Scientist: The target is the Rho-binding antiterminator from Rhodonellum, or possibly one domain of it: MTHSMKGKRKYIPINCGYYDRLEAWATTKKTCAITYKNGDSTELVSTKILDLKLLDGIEYLFGENGFLLRLDDLVSIDGIPLEMGNCTF

The starting nanobody, numbered sequentially along its chain, is: QVQLQESGGGLVQAGGSLRLSCAASAADISDYANGWYRQAPGKERAAAAAALSENGIFAADSVKGRFTISRDNAKNTVYLQMNSLKPEDTAVYYCAAIDEDTYRPKYWGQGTQVTVSS

Folding the sequences together gives this model.
């Protein structure tokens, strides 16, 4: 199961606390300034978060105008850098 | 490169069904994830349904249980079966080929109009 998933780069889940921030922003319909990796470049989009889904082991963000992002490509949202690390239980 | 052509749109009464087709050329559609997006009047384009991996099927809450995405690799064609249509499903529907590494839509069709009358 942890062997190369579908011939693609392995997905590494983001920090669960950061995921909770995303859910809050989606629920409040906040327009977010999202900085993300796009191949070798870093890009910026302004969008509301329309949906967040865990599908087949990969976490996705769905935005406006067809924006789609796998969450391990996040760099920052509204200047808050992506957090990796332990979840608090 | 990949060229996508939608068909199957039209006028349908509420409660009816339509099946949209998206024929791909110049490349094998199976090399991409596949999605259907829609843009209602005065709204921004948003994902309606997508097959992002073998078991990773997305459907927007507004269409869940009513829309089904499928693919026929032999015909190089992606389908959207739309059942129990509602007036709020009225939109231009776009097929997208989605890059499996970045998960960004890379190629778009020109769109097909679906109009659901009450």

Colleague: The structures and binding changes we discuss are what a computational model predicts, not what anyone has observed.

Scientist: The first step changes the binder's isoleucine 57 to tryptophan, in CDR2, where it grazes the target's Leu55. Does that improve predicted recognition?

Colleague: No, predicted recognition worsens, and the complex has no reliable arrangement. The large ring may not fit this edge of the interface. The starting design remains the baseline.

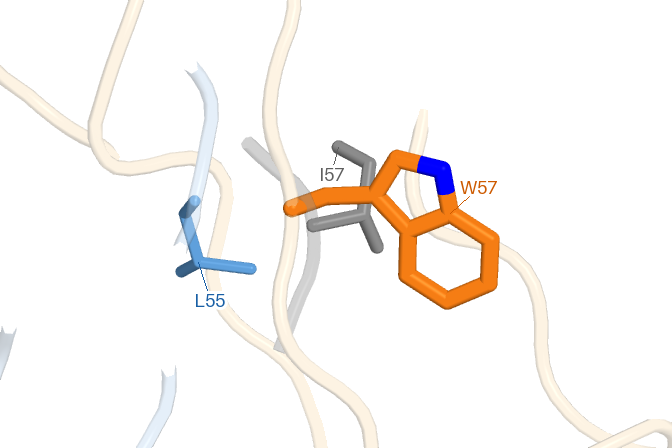
Isoleucine 57 to tryptophan near target Leu55, with the old side chain gray, the new one orange and target residues blue. Dashes in these pictures mark polar contacts in a single prediction; the text counts only contacts that most of the models share.

Scientist: Arg104, in the binder's CDR3, rests against target Tyr36 and hydrogen-bonds to the backbone of target Leu68. Will the target be bound less tightly after arginine 104 to leucine?

Colleague: Yes, far less tightly in the prediction, with no convincing placement of the binder. Leucine's side chain cannot donate a hydrogen bond, which probably matters here.

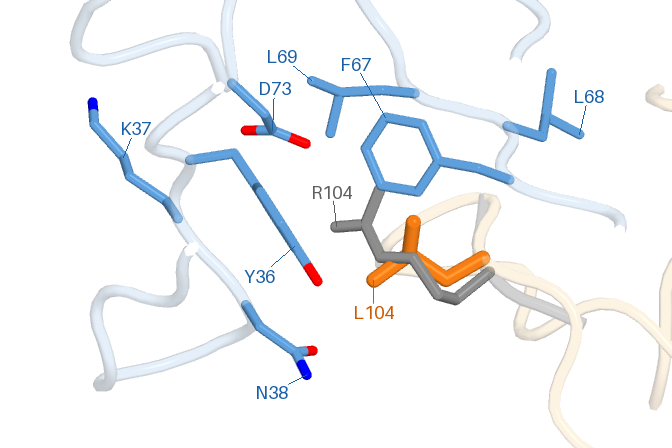
Arginine 104 to leucine, with target Tyr36, Asn38 and Leu68.

Scientist: Evaluate glycine 56 to leucine, where CDR2 brushes the target's Leu55 and Asp56: better binder, worse or equivalent?

Colleague: A far worse predicted binder, whose position becomes uncertain. The loop may need glycine's backbone freedom, or lack room for a side chain.

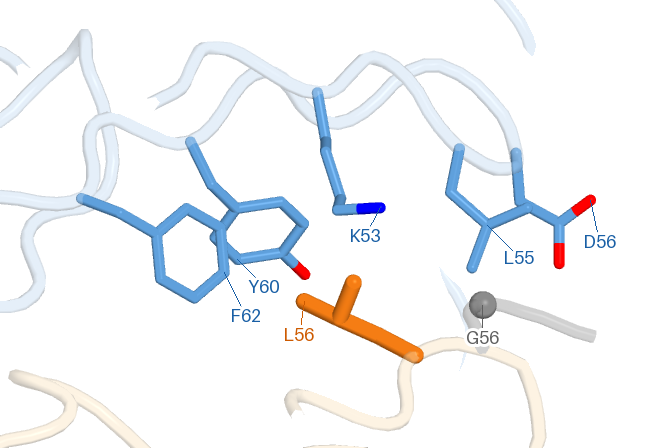
Glycine 56 to leucine, with target Leu55 and Asp56.

Scientist: The binder's Leu52, also in CDR2, lies against target Tyr60, Phe62 and Leu68. Could you check whether leucine 52 to tryptophan makes a stronger partner?

Colleague: No, a much weaker one is predicted, without a dependable binding mode. The patch is hydrophobic, but tryptophan is probably too bulky for it.

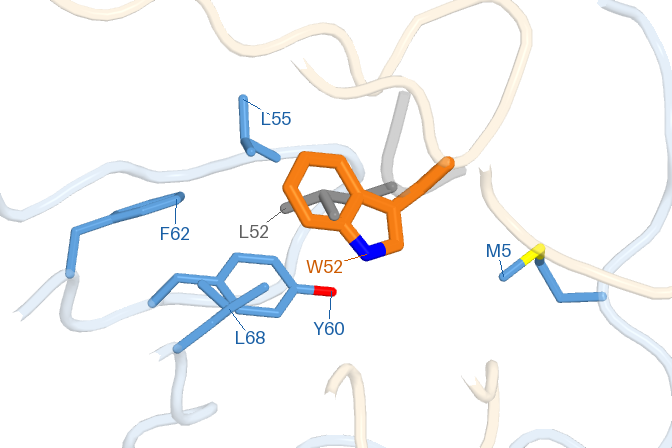
Leucine 52 to tryptophan, with target Tyr60, Phe62 and Leu68.

Scientist: In CDR3, Tyr103 sits against the target's Tyr60, Leu68 and Arg70. Does tyrosine 103 to glutamate improve recognition?

Colleague: Yes, predicted recognition improves, and this becomes the baseline. Glu103 forms salt bridges with target Lys8 and Arg70 and a hydrogen bond to target Tyr60. Lys8 also gains a salt bridge with the binder's Glu100 and a hydrogen bond to the backbone of its Leu52. An acid seems to suit this positively charged corner.

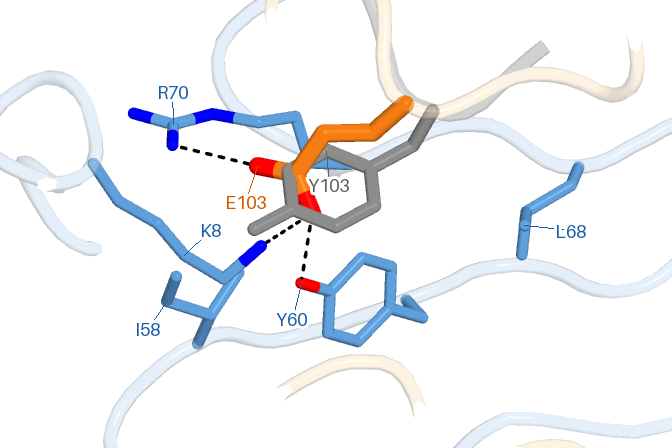
Tyrosine 103 to glutamate, with target Lys8, Tyr60 and Arg70.

Scientist: CDR2's Phe58 contacts the target's Asp51, Lys53 and Phe62. Is binding looser after phenylalanine 58 to tyrosine?

Colleague: No, it is predicted to be tighter. The ring keeps those neighbours and reaches target Leu55, while the hydroxyl hydrogen-bonds to Asp51, likely explaining the gain. That comes despite the binder's Glu100 losing its salt bridge and Glu103 its packing against target Arg70. The baseline now carries Glu103 and Tyr58.

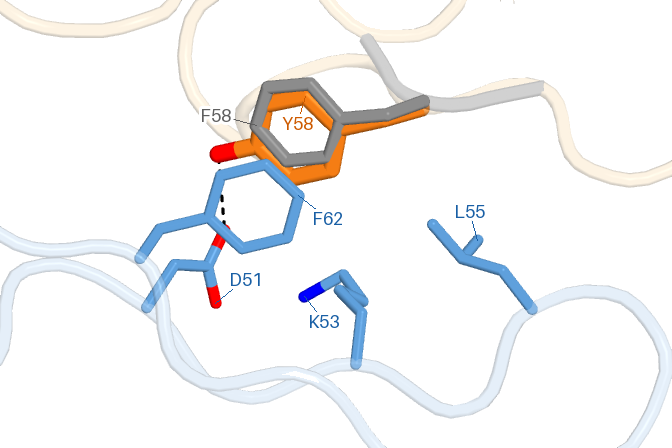
Phenylalanine 58 to tyrosine, with target Asp51, Lys53, Leu55 and Phe62.

Scientist: How would you rate proline 105 to isoleucine, where CDR3 leans on the target's Gly66?

Colleague: About equivalent in predicted binding, so proline stays. Isoleucine also covers Gly66, though the binder's Arg104 loses a hydrogen bond to target Asn38 and its packing on target Leu68.

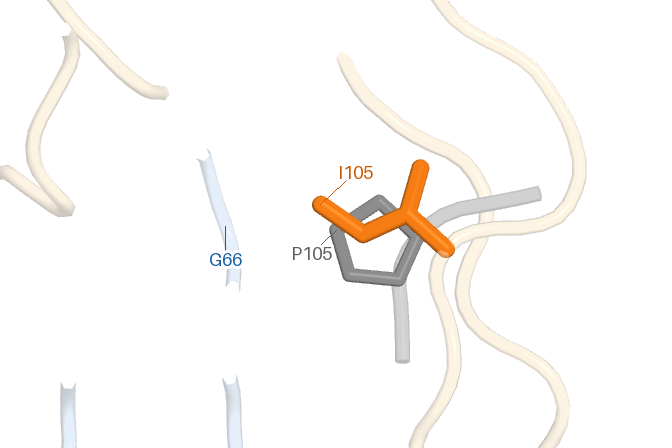
Proline 105 to isoleucine, with target Gly66.

Scientist: Over that same Gly66, would the binder's proline 105 to valine make a stronger partner?

Colleague: No, a comparable one is expected, and the baseline holds. Valine only skims Gly66, and the binder's Arg104 loses the same contacts. Proline's ring appears dispensable.

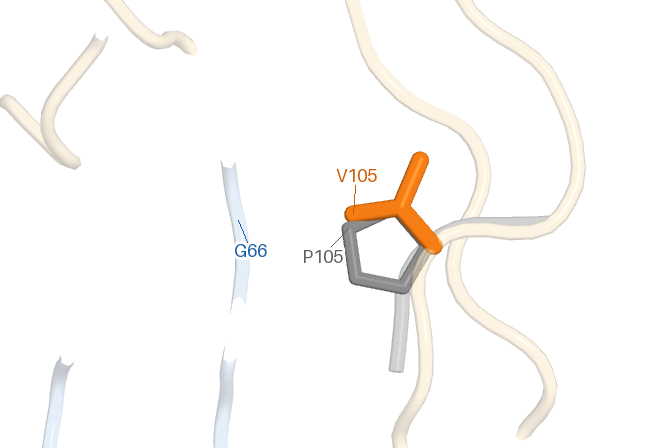
Proline 105 to valine, with target Gly66.

Scientist: CDR3's Asp99 has no lasting contact with the target. Does aspartate 99 to serine improve recognition?

Colleague: No, predicted recognition is essentially unaffected. Serine makes no lasting contact either, so aspartate stays.

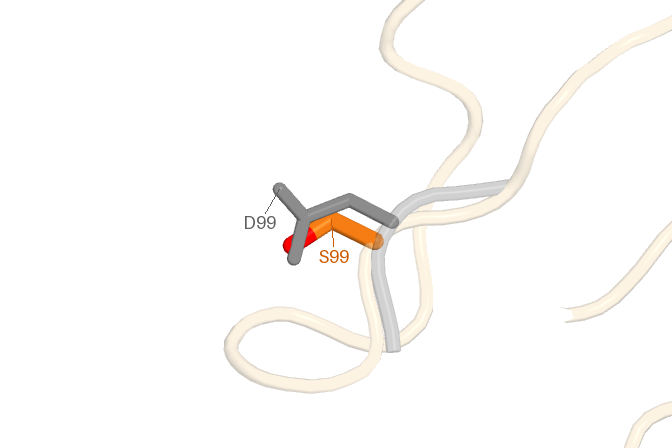
Aspartate 99 to serine, with no target residue close enough to draw.

Scientist: Thr102, in CDR3, just reaches the target's Asn38. Is the target held less tightly after threonine 102 to tyrosine?

Colleague: No, about as tightly in the model. Tyrosine settles against target Asn38 and Gly39, but the binder's Arg104 loses contact with target Phe67, perhaps cancelling any gain. Threonine stays.

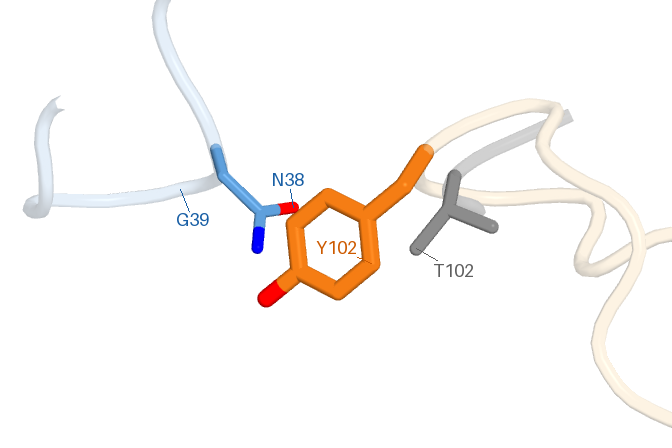
Threonine 102 to tyrosine, with target Asn38 and Gly39.

Scientist: The binder's Tyr58 hydrogen-bonds to target Asp51 and lies against Lys53, Leu55 and Phe62. Is tyrosine 58 to arginine better, worse or equivalent?

Colleague: Far worse for predicted binding, with no trustworthy arrangement. Arginine could in principle pair with Asp51, but it probably cannot replace the aromatic packing, and Lys53 may repel it.

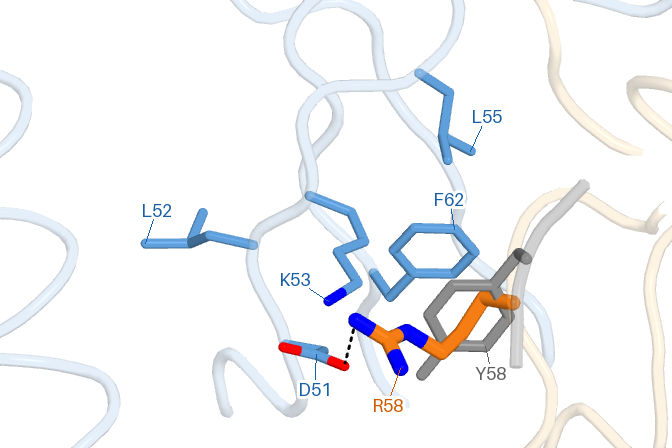
Tyrosine 58 to arginine, with target Asp51, Lys53, Leu55 and Phe62.

Scientist: Lys106, in CDR3, makes no steady target contact. Could you check whether lysine 106 to alanine gives a stronger partner?

Colleague: No, an equivalent one is predicted. Alanine stays clear of the target too, and the baseline keeps lysine.

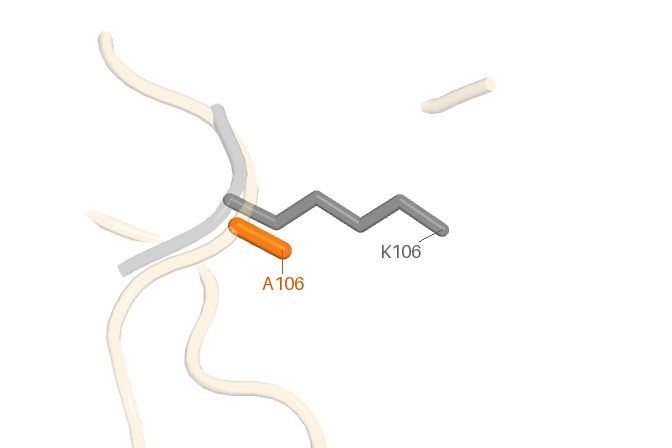
Lysine 106 to alanine, with no target residue close enough to draw.

Scientist: The binder's Arg104 now hydrogen-bonds to target Asn38 and the Leu68 backbone, and rests on Phe67 and Leu68. Does arginine 104 to glycine improve recognition?

Colleague: No, predicted recognition worsens. Glycine hardly reaches target Gly66 and Leu68, and the binder's Glu103 loses its hydrogen bond to target Tyr60. Since leucine also loses ground, the site probably wants arginine's long reach and hydrogen-bonding tip.

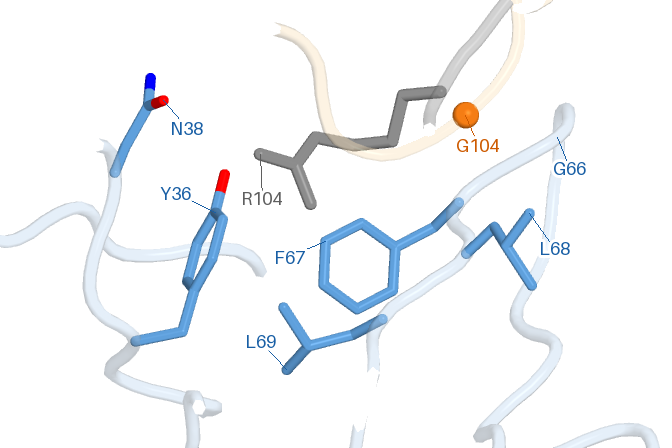
Arginine 104 to glycine, with target Asn38, Phe67 and Leu68.

Scientist: In CDR1, Asp31 has no persistent target contact. Does aspartate 31 to glycine loosen binding?

Colleague: No, modelled binding is about equally tight. Glycine gains no contact, and aspartate stays.

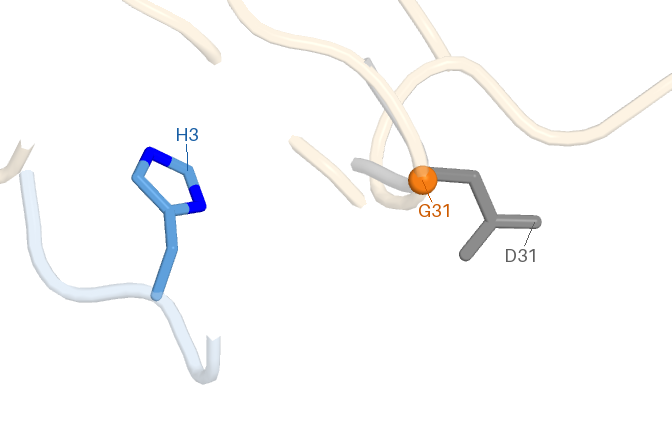
Aspartate 31 to glycine, with target His3.

Scientist: The binder's Glu103 has a salt bridge with target Lys8 and a hydrogen bond to target Tyr60. How does glutamate 103 to aspartate rate?

Colleague: As a worse predicted binder. Aspartate keeps both interactions, so the local contacts don't explain it. Farther off, the backbone of the binder's Arg45 loses a hydrogen bond to target Asn65, so the shorter side chain may shift how the binder sits.

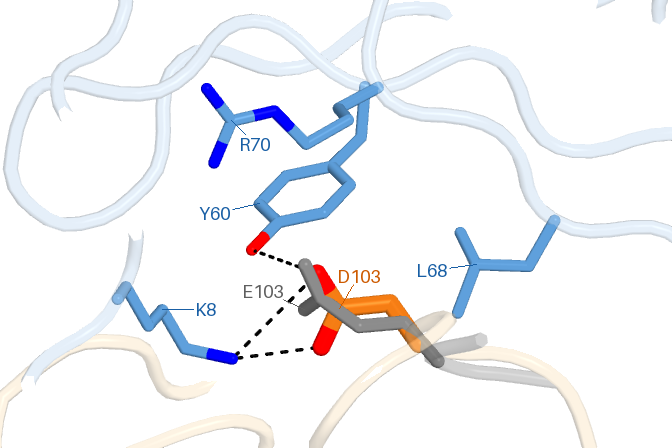
Glutamate 103 to aspartate, with target Lys8, Tyr60 and Arg70.

Scientist: The binder's Leu52 rests on target Tyr60 and Leu68, and its backbone hydrogen-bonds to target Lys8. Would leucine 52 to proline make a stronger partner?

Colleague: No, a far weaker one is predicted. Proline still contacts Tyr60 and Leu68 and adds target Leu55, but the Lys8 bond disappears, and its ring may distort CDR2. Together with tryptophan, this suggests a need for leucine's size and shape.

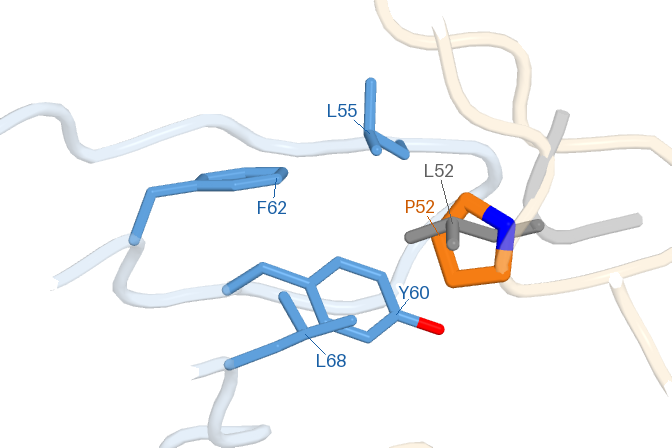
Leucine 52 to proline, with target Leu55, Tyr60 and Leu68.

Scientist: CDR1's Ser30 makes no consistent target contact. Does serine 30 to leucine improve recognition?

Colleague: No, predicted recognition hardly moves, so serine stays. Leucine brushes target Ser4, and the binder's Arg71 gains a hydrogen bond to the backbone of target Thr2, but these peripheral contacts seem to add little.

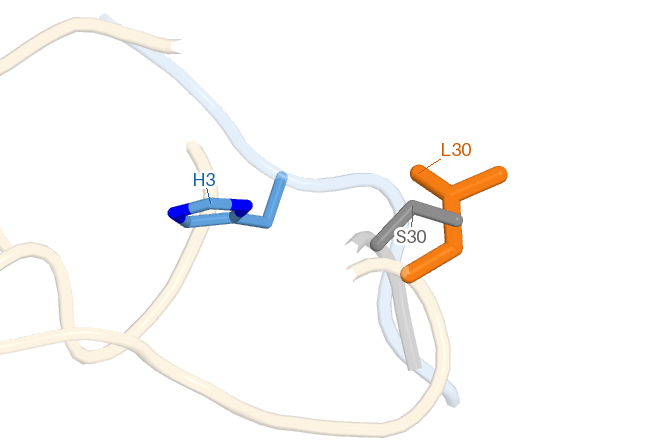
Serine 30 to leucine, with target His3.

Scientist: Back at the binder's Tyr58, against target Asp51, Lys53, Leu55 and Phe62, is binding less tight after tyrosine 58 to glutamate?

Colleague: Yes, far less tight in the prediction, with no clear binding position. Glutamate may be repelled by Asp51, but since both charges fare badly, losing the aromatic ring is the likelier shared cause.

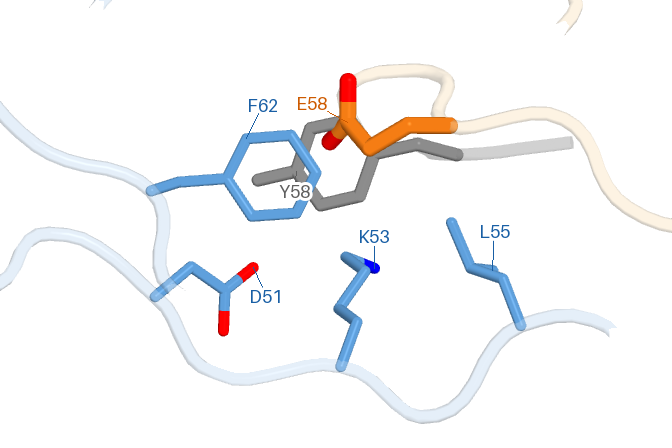
Tyrosine 58 to glutamate, with target Asp51, Lys53, Leu55 and Phe62.

Scientist: Which design comes out best overall?

Colleague: The one with tyrosine 103 to glutamate and phenylalanine 58 to tyrosine. It is predicted to bind far better than the start, with a confidently modelled interface: QVQLQESGGGLVQAGGSLRLSCAASAADISDYANGWYRQAPGKERAAAAAALSENGIYAADSVKGRFTISRDNAKNTVYLQMNSLKPEDTAVYYCAAIDEDTERPKYWGQGTQVTVSS

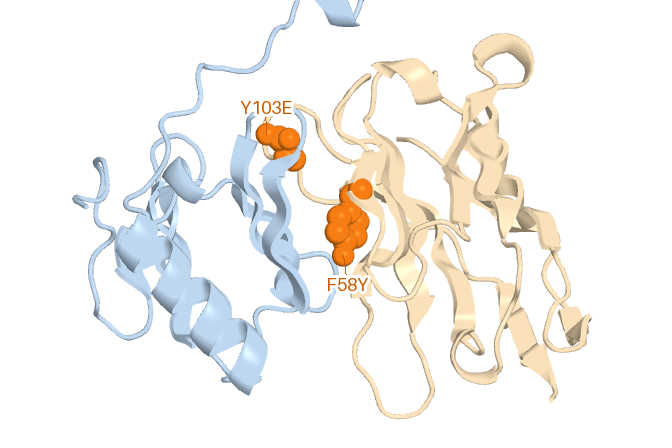
The whole final complex, with the target pale blue, the binder pale orange and the changed side chains as orange spheres.

Scientist: So what does this target want from a binder?

Colleague: The predictions favor fitted packing on the target's strands, supported by well-placed polar groups. In CDR2, that means leucine at 52 against target Tyr60 and Leu68, and an aromatic ring at 58 over target Lys53, Leu55 and Phe62, preferably tyrosine to reach Asp51. In CDR3, they favor glutamate at 103, long enough to meet target Lys8 and Tyr60 comfortably, and arginine at 104 for target Asn38 and the Leu68 backbone. The framework contributes too, though no step tests it: binder Glu44 and Arg45 hydrogen-bond to target Asn65, and Tyr37 and Trp108 cover target Gly66.

The predictions disfavor added bulk at binder positions 52, 56 and 57, proline at 52, either charge at 58, a shorter acid at 103, and leucine or glycine at 104. The changes tried at 30, 31, 99, 102, 105 and 106 make little predicted difference, even when they add a contact.